Substitutions in a minibinder against a VacJ family lipoprotein

The target is a VacJ family lipoprotein: MAFLSACAGTQSRNTDPINDPWEGYNRKIHAFNMGVDRYVARPLAKGYDTVTPAPIKRGIGNFFRNLNYPVTAFNQIMQGKWQELGESTDRFLANTIFGLLGFFDIASRADLPYHREDFGQTLAVWGWKDSNYLVMPFLGPYTTRDLLGRSFYGYLHPISYAAREGVYWPIPAELIQLRSELLPLDAEIDAQYDPYVFIRDAWLQRRTNLIYDGSPPELDYEALLEDFEE

The starting binder is: MPHNLSMKSPEFKKRAKKVLKKELKEWKKIDKEAGDDPESNKEYYARFAKVYRNVANTALEGVPDEEHEEVVKKVKKVLGLQNQ

Structure prediction before any mutation:
């Protein structure tokens, strides 16, 4: 029934707030992920954060971000973002050559902006603007579009090529690094009335912001404010 | 026992409207200032969490516990956070 409503029910502009038709399923997977986080991911990230000096943590983070260049560059080409492609290429070359494979972020000292694009964003630019919220086990928030986009990750990302050669350790290493960078947010998330709703809404809002390059469709806040007063 | 401030009362509506206008302005600012880098991404979530909490906490202040779920539902709708 939801697909018929999506096809037939709205005008050419979409101002609907959140696409979460599978909330019951998503909440169950969210609870599973929170258990995995509480007993595995968070303790490992905290251990890593505690024993690793800050400059090394920054360097490892920079290294993994530099590995995203092939995925970003491909999607910049597919979206026709030629200026951003040039900036990303310059950043990648500077950090790889002069920053020890990206460990040092030399490009930011030269005011080269950081860009990140993925195939989910490309699909959105090509016309798949609205997609249903989906929580993936272990991986967290996605949409159907972004999950399909992740399937192409294996063709471009260096970590995927390493895995094909039997080198699997970069996958959990990146996950631990990423989780450790998010540790400061834990208190804010835990303080939320409904953490599931907060994470879903924040992620979807951020995703929309990324898809529209910081200029998402404007909601009529005055109309929403009048609704609240009723 | 908290104050019995009904969500229908003029005092609640005035307080809620004032907070919502302030926080929606901050929310628009967050969207405009967001960058693609990981630090900007983390800041986006942190600032958004504070907006969401400020609106929810202020809207719930003094409201009877039995009305909390309905107030949260309205807050989510105003912030564009409720799926229809």
């Amino acid at each position: 029934m939801a697909f018929l409503s999506a096809c037939a029910g709205t005008q050419s502009r979409n101002t609907d707030p959140i696409n979460d038709p599978w909330e019951g399923y998503n909440r169950k997977i969210h609870a599973f992920n929170m258990g995995v986080d509480r007993y595995v991911a968070r303790p490992l990230a905290k251990g890593y954060d505690t024993v690793t000096p800050a400059p090394i943590k920054r360097g490892i983070g920079n290294f993994f971000r530099n590995l995203n260049y092939p995925v970003t560059a491909f999607n910049q080409i597919m979206q026709g973002k030629w200026q951003e492609l040039g900036e990303s290429t310059d950043r990648f070359l500077a950090n790889t050559i002069f920053g020890l494979l990206g460990f040092f972020d030399i490009a930011s000292r030269a005011d080269l902006p950081y860009h990140r694009e993925d195939f989910g964003q490309t699909l959105a630019v090509w016309g798949w603007k609205d997609s249903n919220y989906l929580v993936m086990p272990f991986l967290g928030p996605y949409t159907t579009r972004d999950l399909l986009g992740r399937s192409f990750y294996g063709y471009l990302h260096p970590i995927s090529y390493a895995a094909r050669e039997g080198v699997y350790w970069p996958i959990p290493a990146e996950l631990i690094q990423l989780r450790s960078e998010l540790l400061p947010l834990d208190a804010e998330i835990d303080a939320q009335y409904d953490p599931y709703v907060f994470i879903r809404d924040a992620w979807l809002q951020r995703r929309t912001n990324l898809i529209y390059d910081g200029s998402p469709p404007e909601l009529d806040y005055e109309a929403l404010l009048e609704d609240f007063e009723e | 026992m908290p104050h019995n401030l009904s969500m229908k009362s003029p005092e609640f509506k005035k307080r809620a409207k004032k907070v919502l206008k302030k926080e929606l302005k901050e929310w628009k600012k967050i969207d405009k200032e967001a960058g693609d880098d990981p630090e900007s991404n983390k800041e986006y979530y942190a600032r958004f969490a504070k907006v969401y909490r400020n609106v929810a906490n202020t809207a719930l202040e003094g409201v009877p516990d039995e009305e909390h779920e309905e107030v949260v539902k309205k807050v989510k709708k105003v912030l564009g956070l409720q799926n229809q």

All structures and changes in binding described here come from computation, not measurement.

1. Changing binder lysine 17 to histidine and leucine 20 to isoleucine makes predicted binding essentially no different. In helix 1, His17 trades a salt bridge with target Glu229 for a hydrogen bond and meets target Leu225. Ile20, like leucine, rests against target Leu225 and Phe228. The starting design remains the baseline.

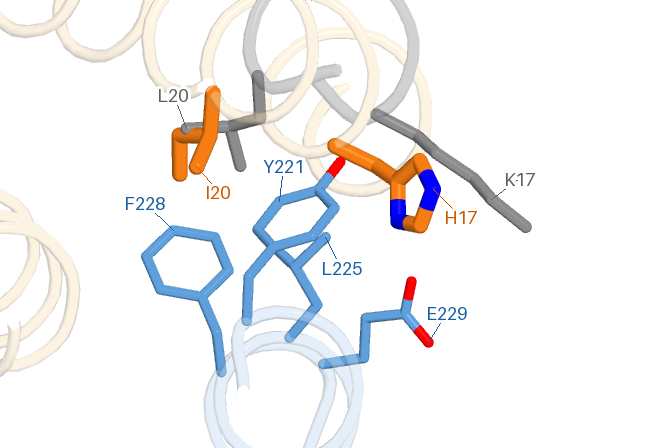
Lysine 17 to histidine and leucine 20 to isoleucine near target Leu225, Phe228 and Glu229, with old side chains gray, new ones orange and target residues blue. These views use one predicted model apiece and draw its polar contacts as dashes; the text goes by what most predictions agree on, which may be fewer bonds.

2. For the valine 78 to leucine variant, binding is expected to persist unchanged. In helix 3, valine touches target Leu224 and Phe228, whereas leucine keeps only Leu224. The extra carbon brings no evident advantage, and the baseline keeps valine.

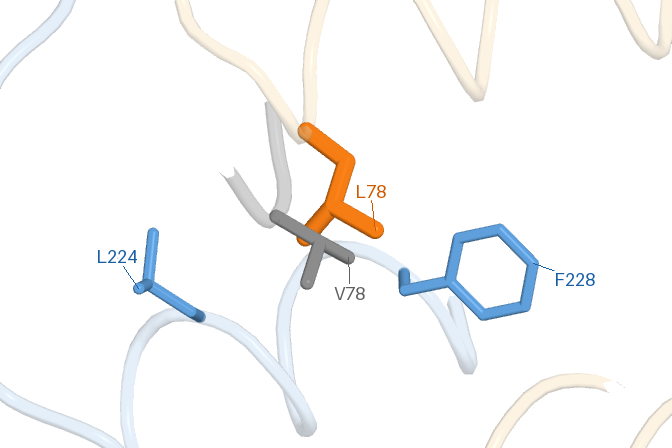
Valine 78 to leucine, beside target Leu224 and Phe228.

3. Consider tyrosine 52 to alanine. Relative to the baseline, predicted affinity is lowered. Tyr52 in helix 2 lies against target Phe198, and a methyl group probably cannot replace that aromatic surface, although the variant's pose is too uncertain to confirm this. Tyrosine stays.

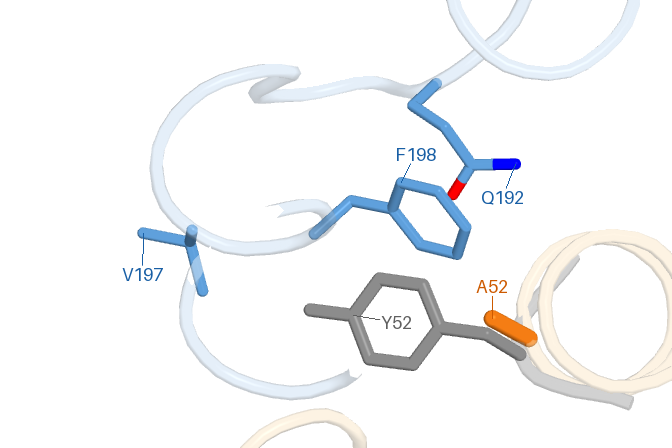
Tyrosine 52 to alanine, near target Gln192, Val197 and Phe198.

4. When leucine 24 to phenylalanine is modeled, the complex is about as stable as before. Either side chain reaches from helix 1 to target Tyr221, so an aromatic ring seems to offer nothing beyond leucine's hydrophobic contact. The baseline stands.

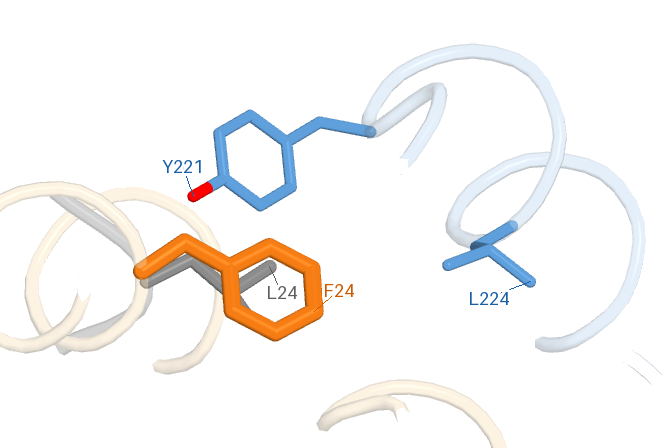
Leucine 24 to phenylalanine, beside target Tyr221 and Leu224.

5. Changing aspartate 36 to glycine makes predicted binding weaker. Asp36, in the loop between the binder's first two helices, leans on target Tyr114. The variant cannot be placed reliably, but removing the side chain may cost that contact and loosen the loop. Aspartate is retained.

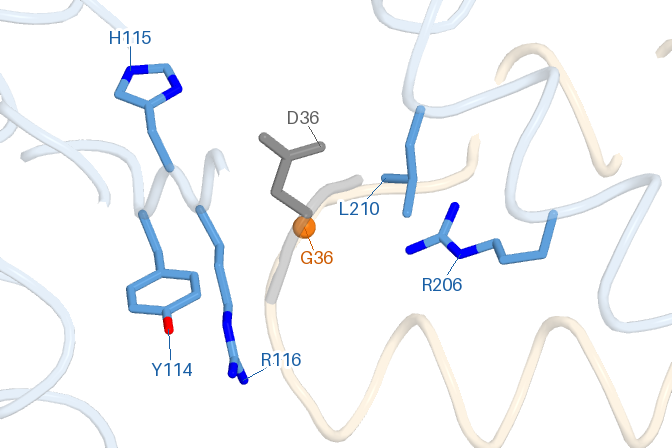
Aspartate 36 to glycine, near target Tyr114, Arg116 and Arg206.

6. For the aspartate 36 to leucine variant, binding is predicted to deteriorate sharply. No dependable pose shows whether the contact with target Tyr114 survives. With target Arg116 and Arg206 nearby, a hydrophobic side chain plausibly suits this polar neighborhood poorly. The baseline is unchanged.

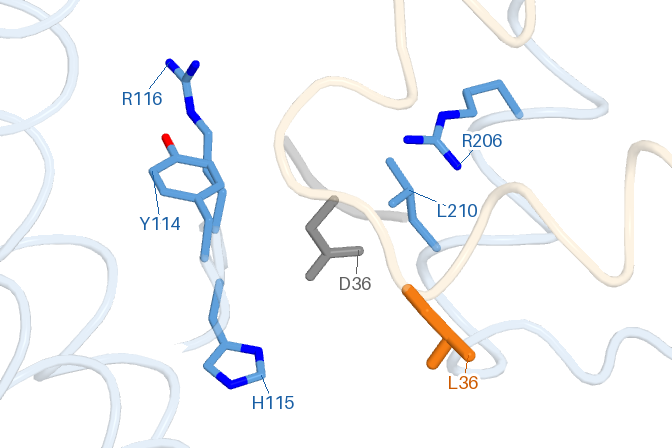
Aspartate 36 to leucine, overlaid on the baseline pose near target Tyr114, Arg116 and Arg206.

7. Consider phenylalanine 48 to methionine with asparagine 57 to aspartate, both in helix 2. Predicted affinity is raised, and this variant becomes the baseline. Phe48 touches target Phe198, Asp201 and Ala202; Met48 keeps only Phe198, while binder Tyr44 now meets Ala202 and hydrogen bonds to its backbone. Asp57 gains a hydrogen bond to target Tyr193, where asparagine has no steady partner. Flexible methionine may let the helix settle, and carboxylate is a good acceptor, but neither substitution can be credited alone.

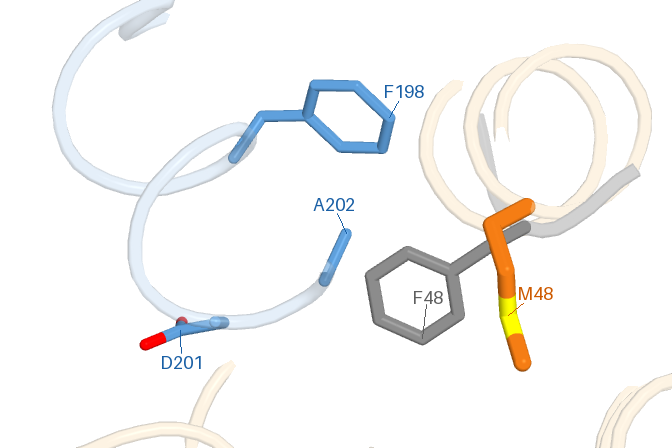
Phenylalanine 48 to methionine, near target Phe198, Asp201 and Ala202.

8. When tyrosine 45 to threonine is modeled, the complex is greatly destabilized. From helix 2, Tyr45 spans target Leu185, Ala202 and Trp203. The variant's contacts are uncertain, but short, branched threonine probably cannot cover this hydrophobic patch. The baseline keeps tyrosine.

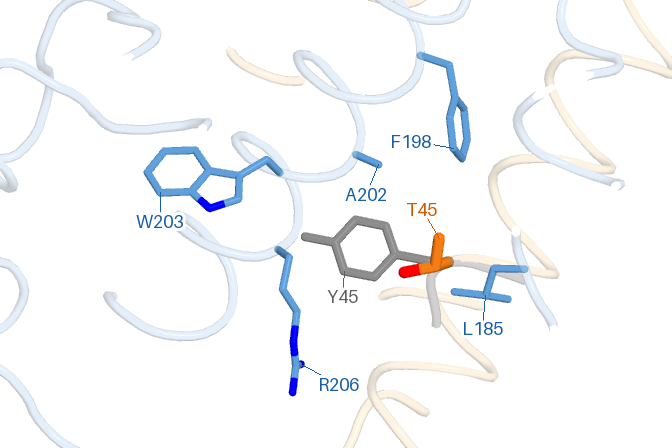
Tyrosine 45 to threonine, near target Leu185, Ala202 and Trp203.

9. Changing aspartate 36 to asparagine makes predicted binding about the same, and aspartate stays. Asparagine only grazes target Tyr114, aspartate's partner, and the surrounding residues. Since this similarly shaped amide is tolerated, size and polarity appear to matter more here than negative charge.

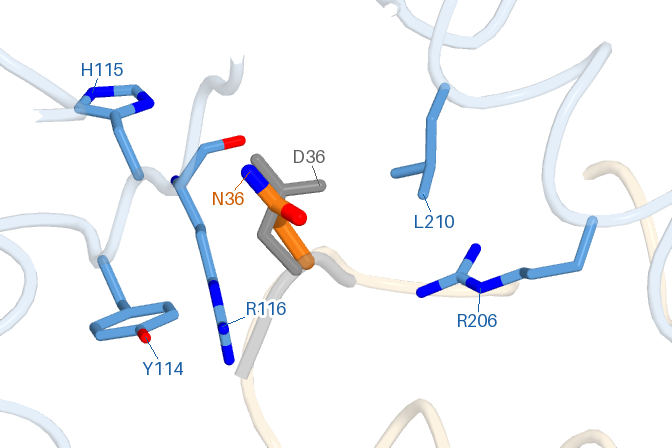
Aspartate 36 to asparagine, near target Tyr114, Arg116 and Arg206.

10. For the aspartate 36 to isoleucine variant, binding is expected to deteriorate severely, so the baseline stands. Aspartate sits against target Tyr114, while this variant finds no reliable placement. As with leucine, nonpolar bulk seems ill suited to this loop position.

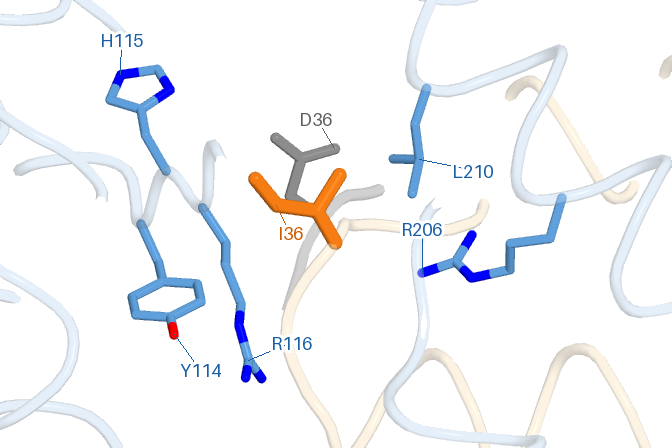
Aspartate 36 to isoleucine, near target Tyr114, Arg116 and Arg206.

11. Consider aspartate 36 to leucine with proline 38 to glutamine. Predicted affinity is greatly lowered, and neither is kept. Binder Asp36 touches target Tyr114, and Pro38, opening helix 2, touches target Arg65 and Tyr114; their replacements cannot be placed with confidence. Leucine alone is very damaging on the earlier baseline, so glutamine evidently offers no rescue, though its own effect is unknown.

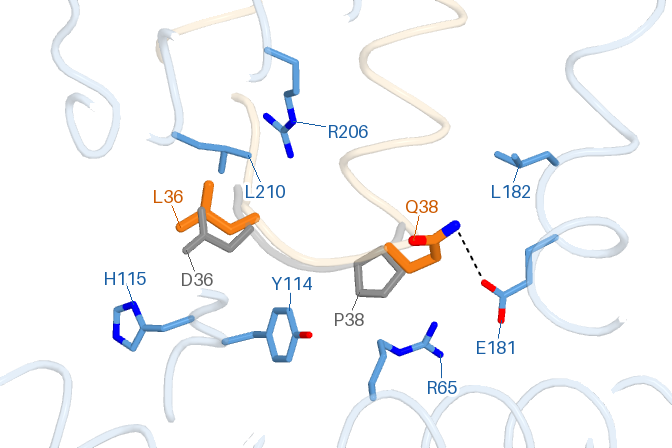
Aspartate 36 to leucine and proline 38 to glutamine, near target Arg65, Tyr114 and Arg206.

12. When tryptophan 27 to methionine is modeled, the complex is greatly stabilized, giving a new baseline. In helix 1, tryptophan presses against target Gln205, which methionine merely brushes. Binder Lys17 gains contact with target Leu225, while binder Asp31 loses a backbone hydrogen bond to target Asn209. These contacts do not explain so large a gain; perhaps the slimmer side chain relieves crowding.

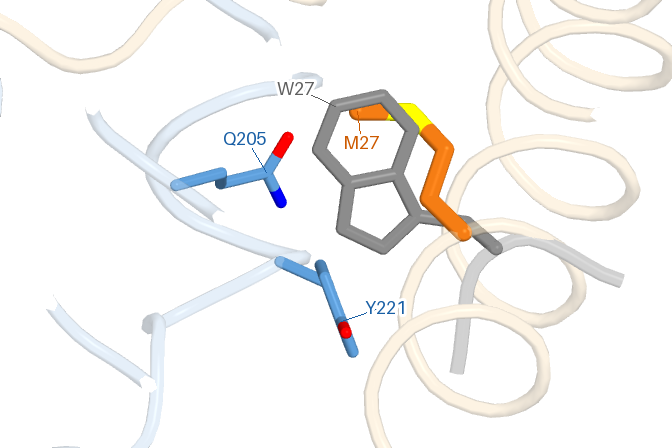
Tryptophan 27 to methionine, near target Gln205 and Tyr221.

13. Changing proline 2 to lysine makes predicted binding no different to speak of. Neither residue, in the binder's N-terminal loop, holds a lasting contact with the target, which probably explains the indifference. Proline stays.

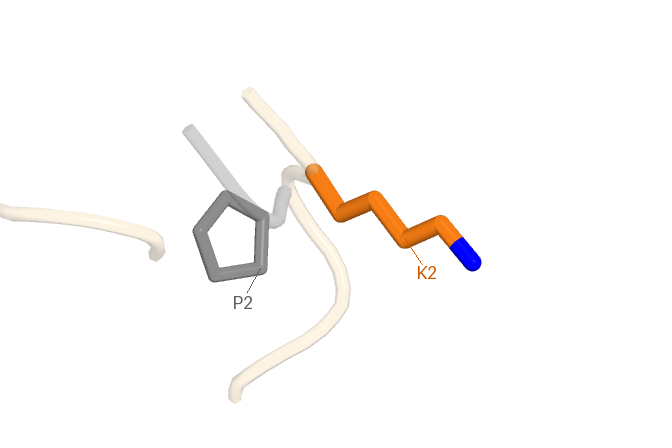
Proline 2 to lysine, with the old binder overlaid on the new pose and no target residue close enough to draw.

14. For the variant combining lysine 28 to leucine and lysine 74 to arginine, predicted binding persists unchanged. In helix 1, Leu28 gives up a salt bridge to target Glu218 and only skims target Tyr221. In helix 3, Arg74 preserves lysine's contact with target Phe228 and the hydrogen bond to its backbone. A new salt bridge from binder Asp36 to target Arg206 may offset the loss. Neither substitution is carried forward.

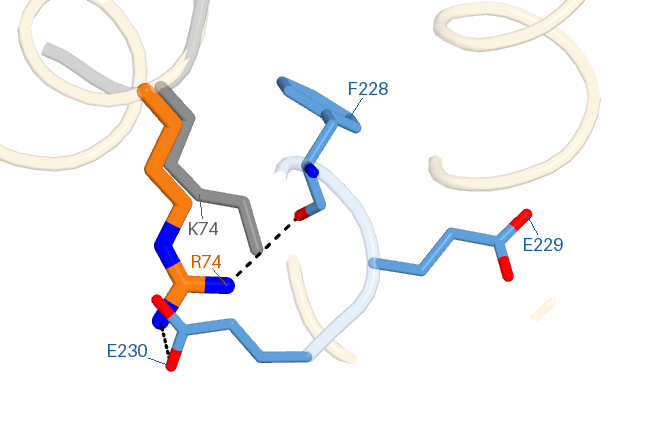
Lysine 74 to arginine, near target Phe228, Glu229 and Glu230.

15. Consider lysine 76 to isoleucine, in helix 3. Predicted affinity is raised, and the substitution joins the baseline. Lysine touches target Val197 and pairs with target Asp194, but also lies near the positive charge of target Arg27. Isoleucine keeps only the Val197 contact, suggesting that a hydrophobic fit without repulsion outweighs the salt bridge. Elsewhere, binder Asp31 and Asp36 gain salt bridges to target Arg206, which may also help.

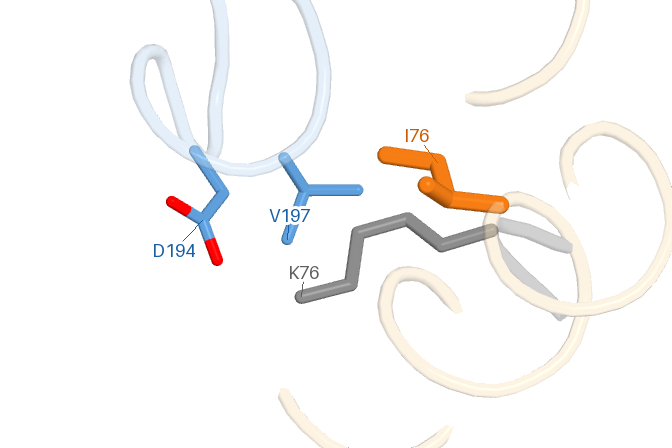
Lysine 76 to isoleucine, beside target Asp194 and Val197.

16. When leucine 81 to glutamate is modeled, the stability of the complex is essentially unaffected. Both residues contact target Leu224 from the end of helix 3. Glutamate also approaches the like-charged target Asp227, a repulsion that water may screen. Leucine is retained.

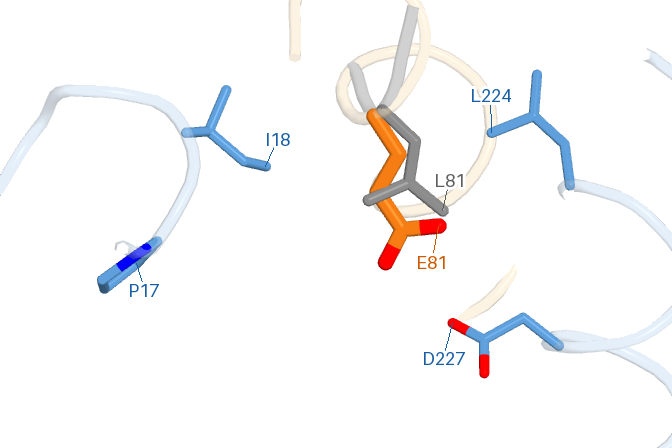
Leucine 81 to glutamate, near target Leu224 and Asp227.

17. Changing lysine 28 to methionine and leucine 81 to histidine leaves predicted binding about the same. Met28 rests on target Leu219, where lysine only brushes target Pro216 and Tyr221, and His81 maintains the contact with target Leu224. Both positions appear tolerant of varied chemistry, and the baseline stands.

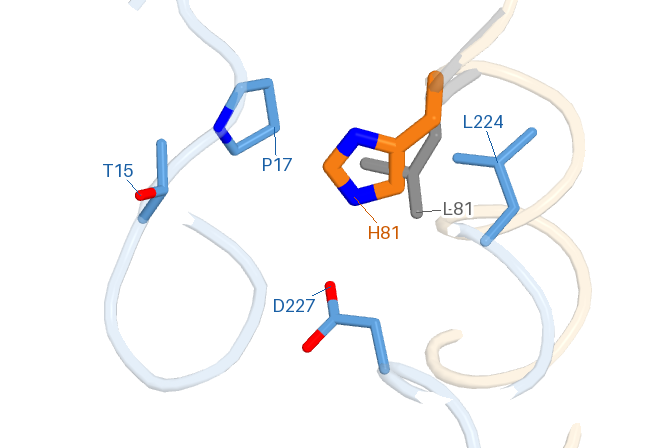
Leucine 81 to histidine, near target Pro17, Leu224 and Asp227.

The best design overall is variant 15, predicted to bind far more strongly than the start. It carries tryptophan 27 to methionine, phenylalanine 48 to methionine, asparagine 57 to aspartate and lysine 76 to isoleucine.

Its sequence is: MPHNLSMKSPEFKKRAKKVLKKELKEMKKIDKEAGDDPESNKEYYARMAKVYRNVADTALEGVPDEEHEEVVKKVIKVLGLQNQ

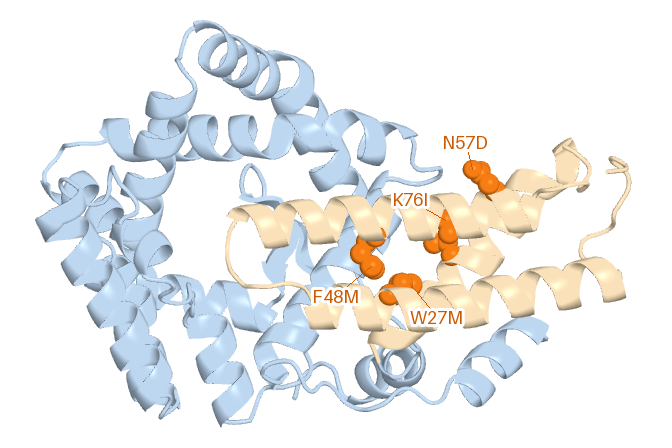
The final complex, with the target pale blue, the binder pale orange and side chains that differ from the start as orange spheres.

Against this target, the predictions favor large aromatic side chains at binder positions 45 and 52, covering target Leu185, Ala202, Trp203 and Phe198. They favor a small polar residue, aspartate or asparagine, at binder position 36 near target Tyr114 and Arg206. Methionine is preferred to tryptophan at binder position 27, and isoleucine to lysine at 76, opposite target Val197. Binder Met48 and Asp57 are favored as a pair, facing target Phe198 and Tyr193 respectively.

Binder helices 1 and 3 also hold target Tyr221, Leu224, Leu225 and Phe228, largely through hydrophobic contacts, but the substitutions tried there make little predicted difference. What the predictions disfavor is shrinking binder Tyr45 or Tyr52, or putting glycine, and especially leucine or isoleucine, at position 36.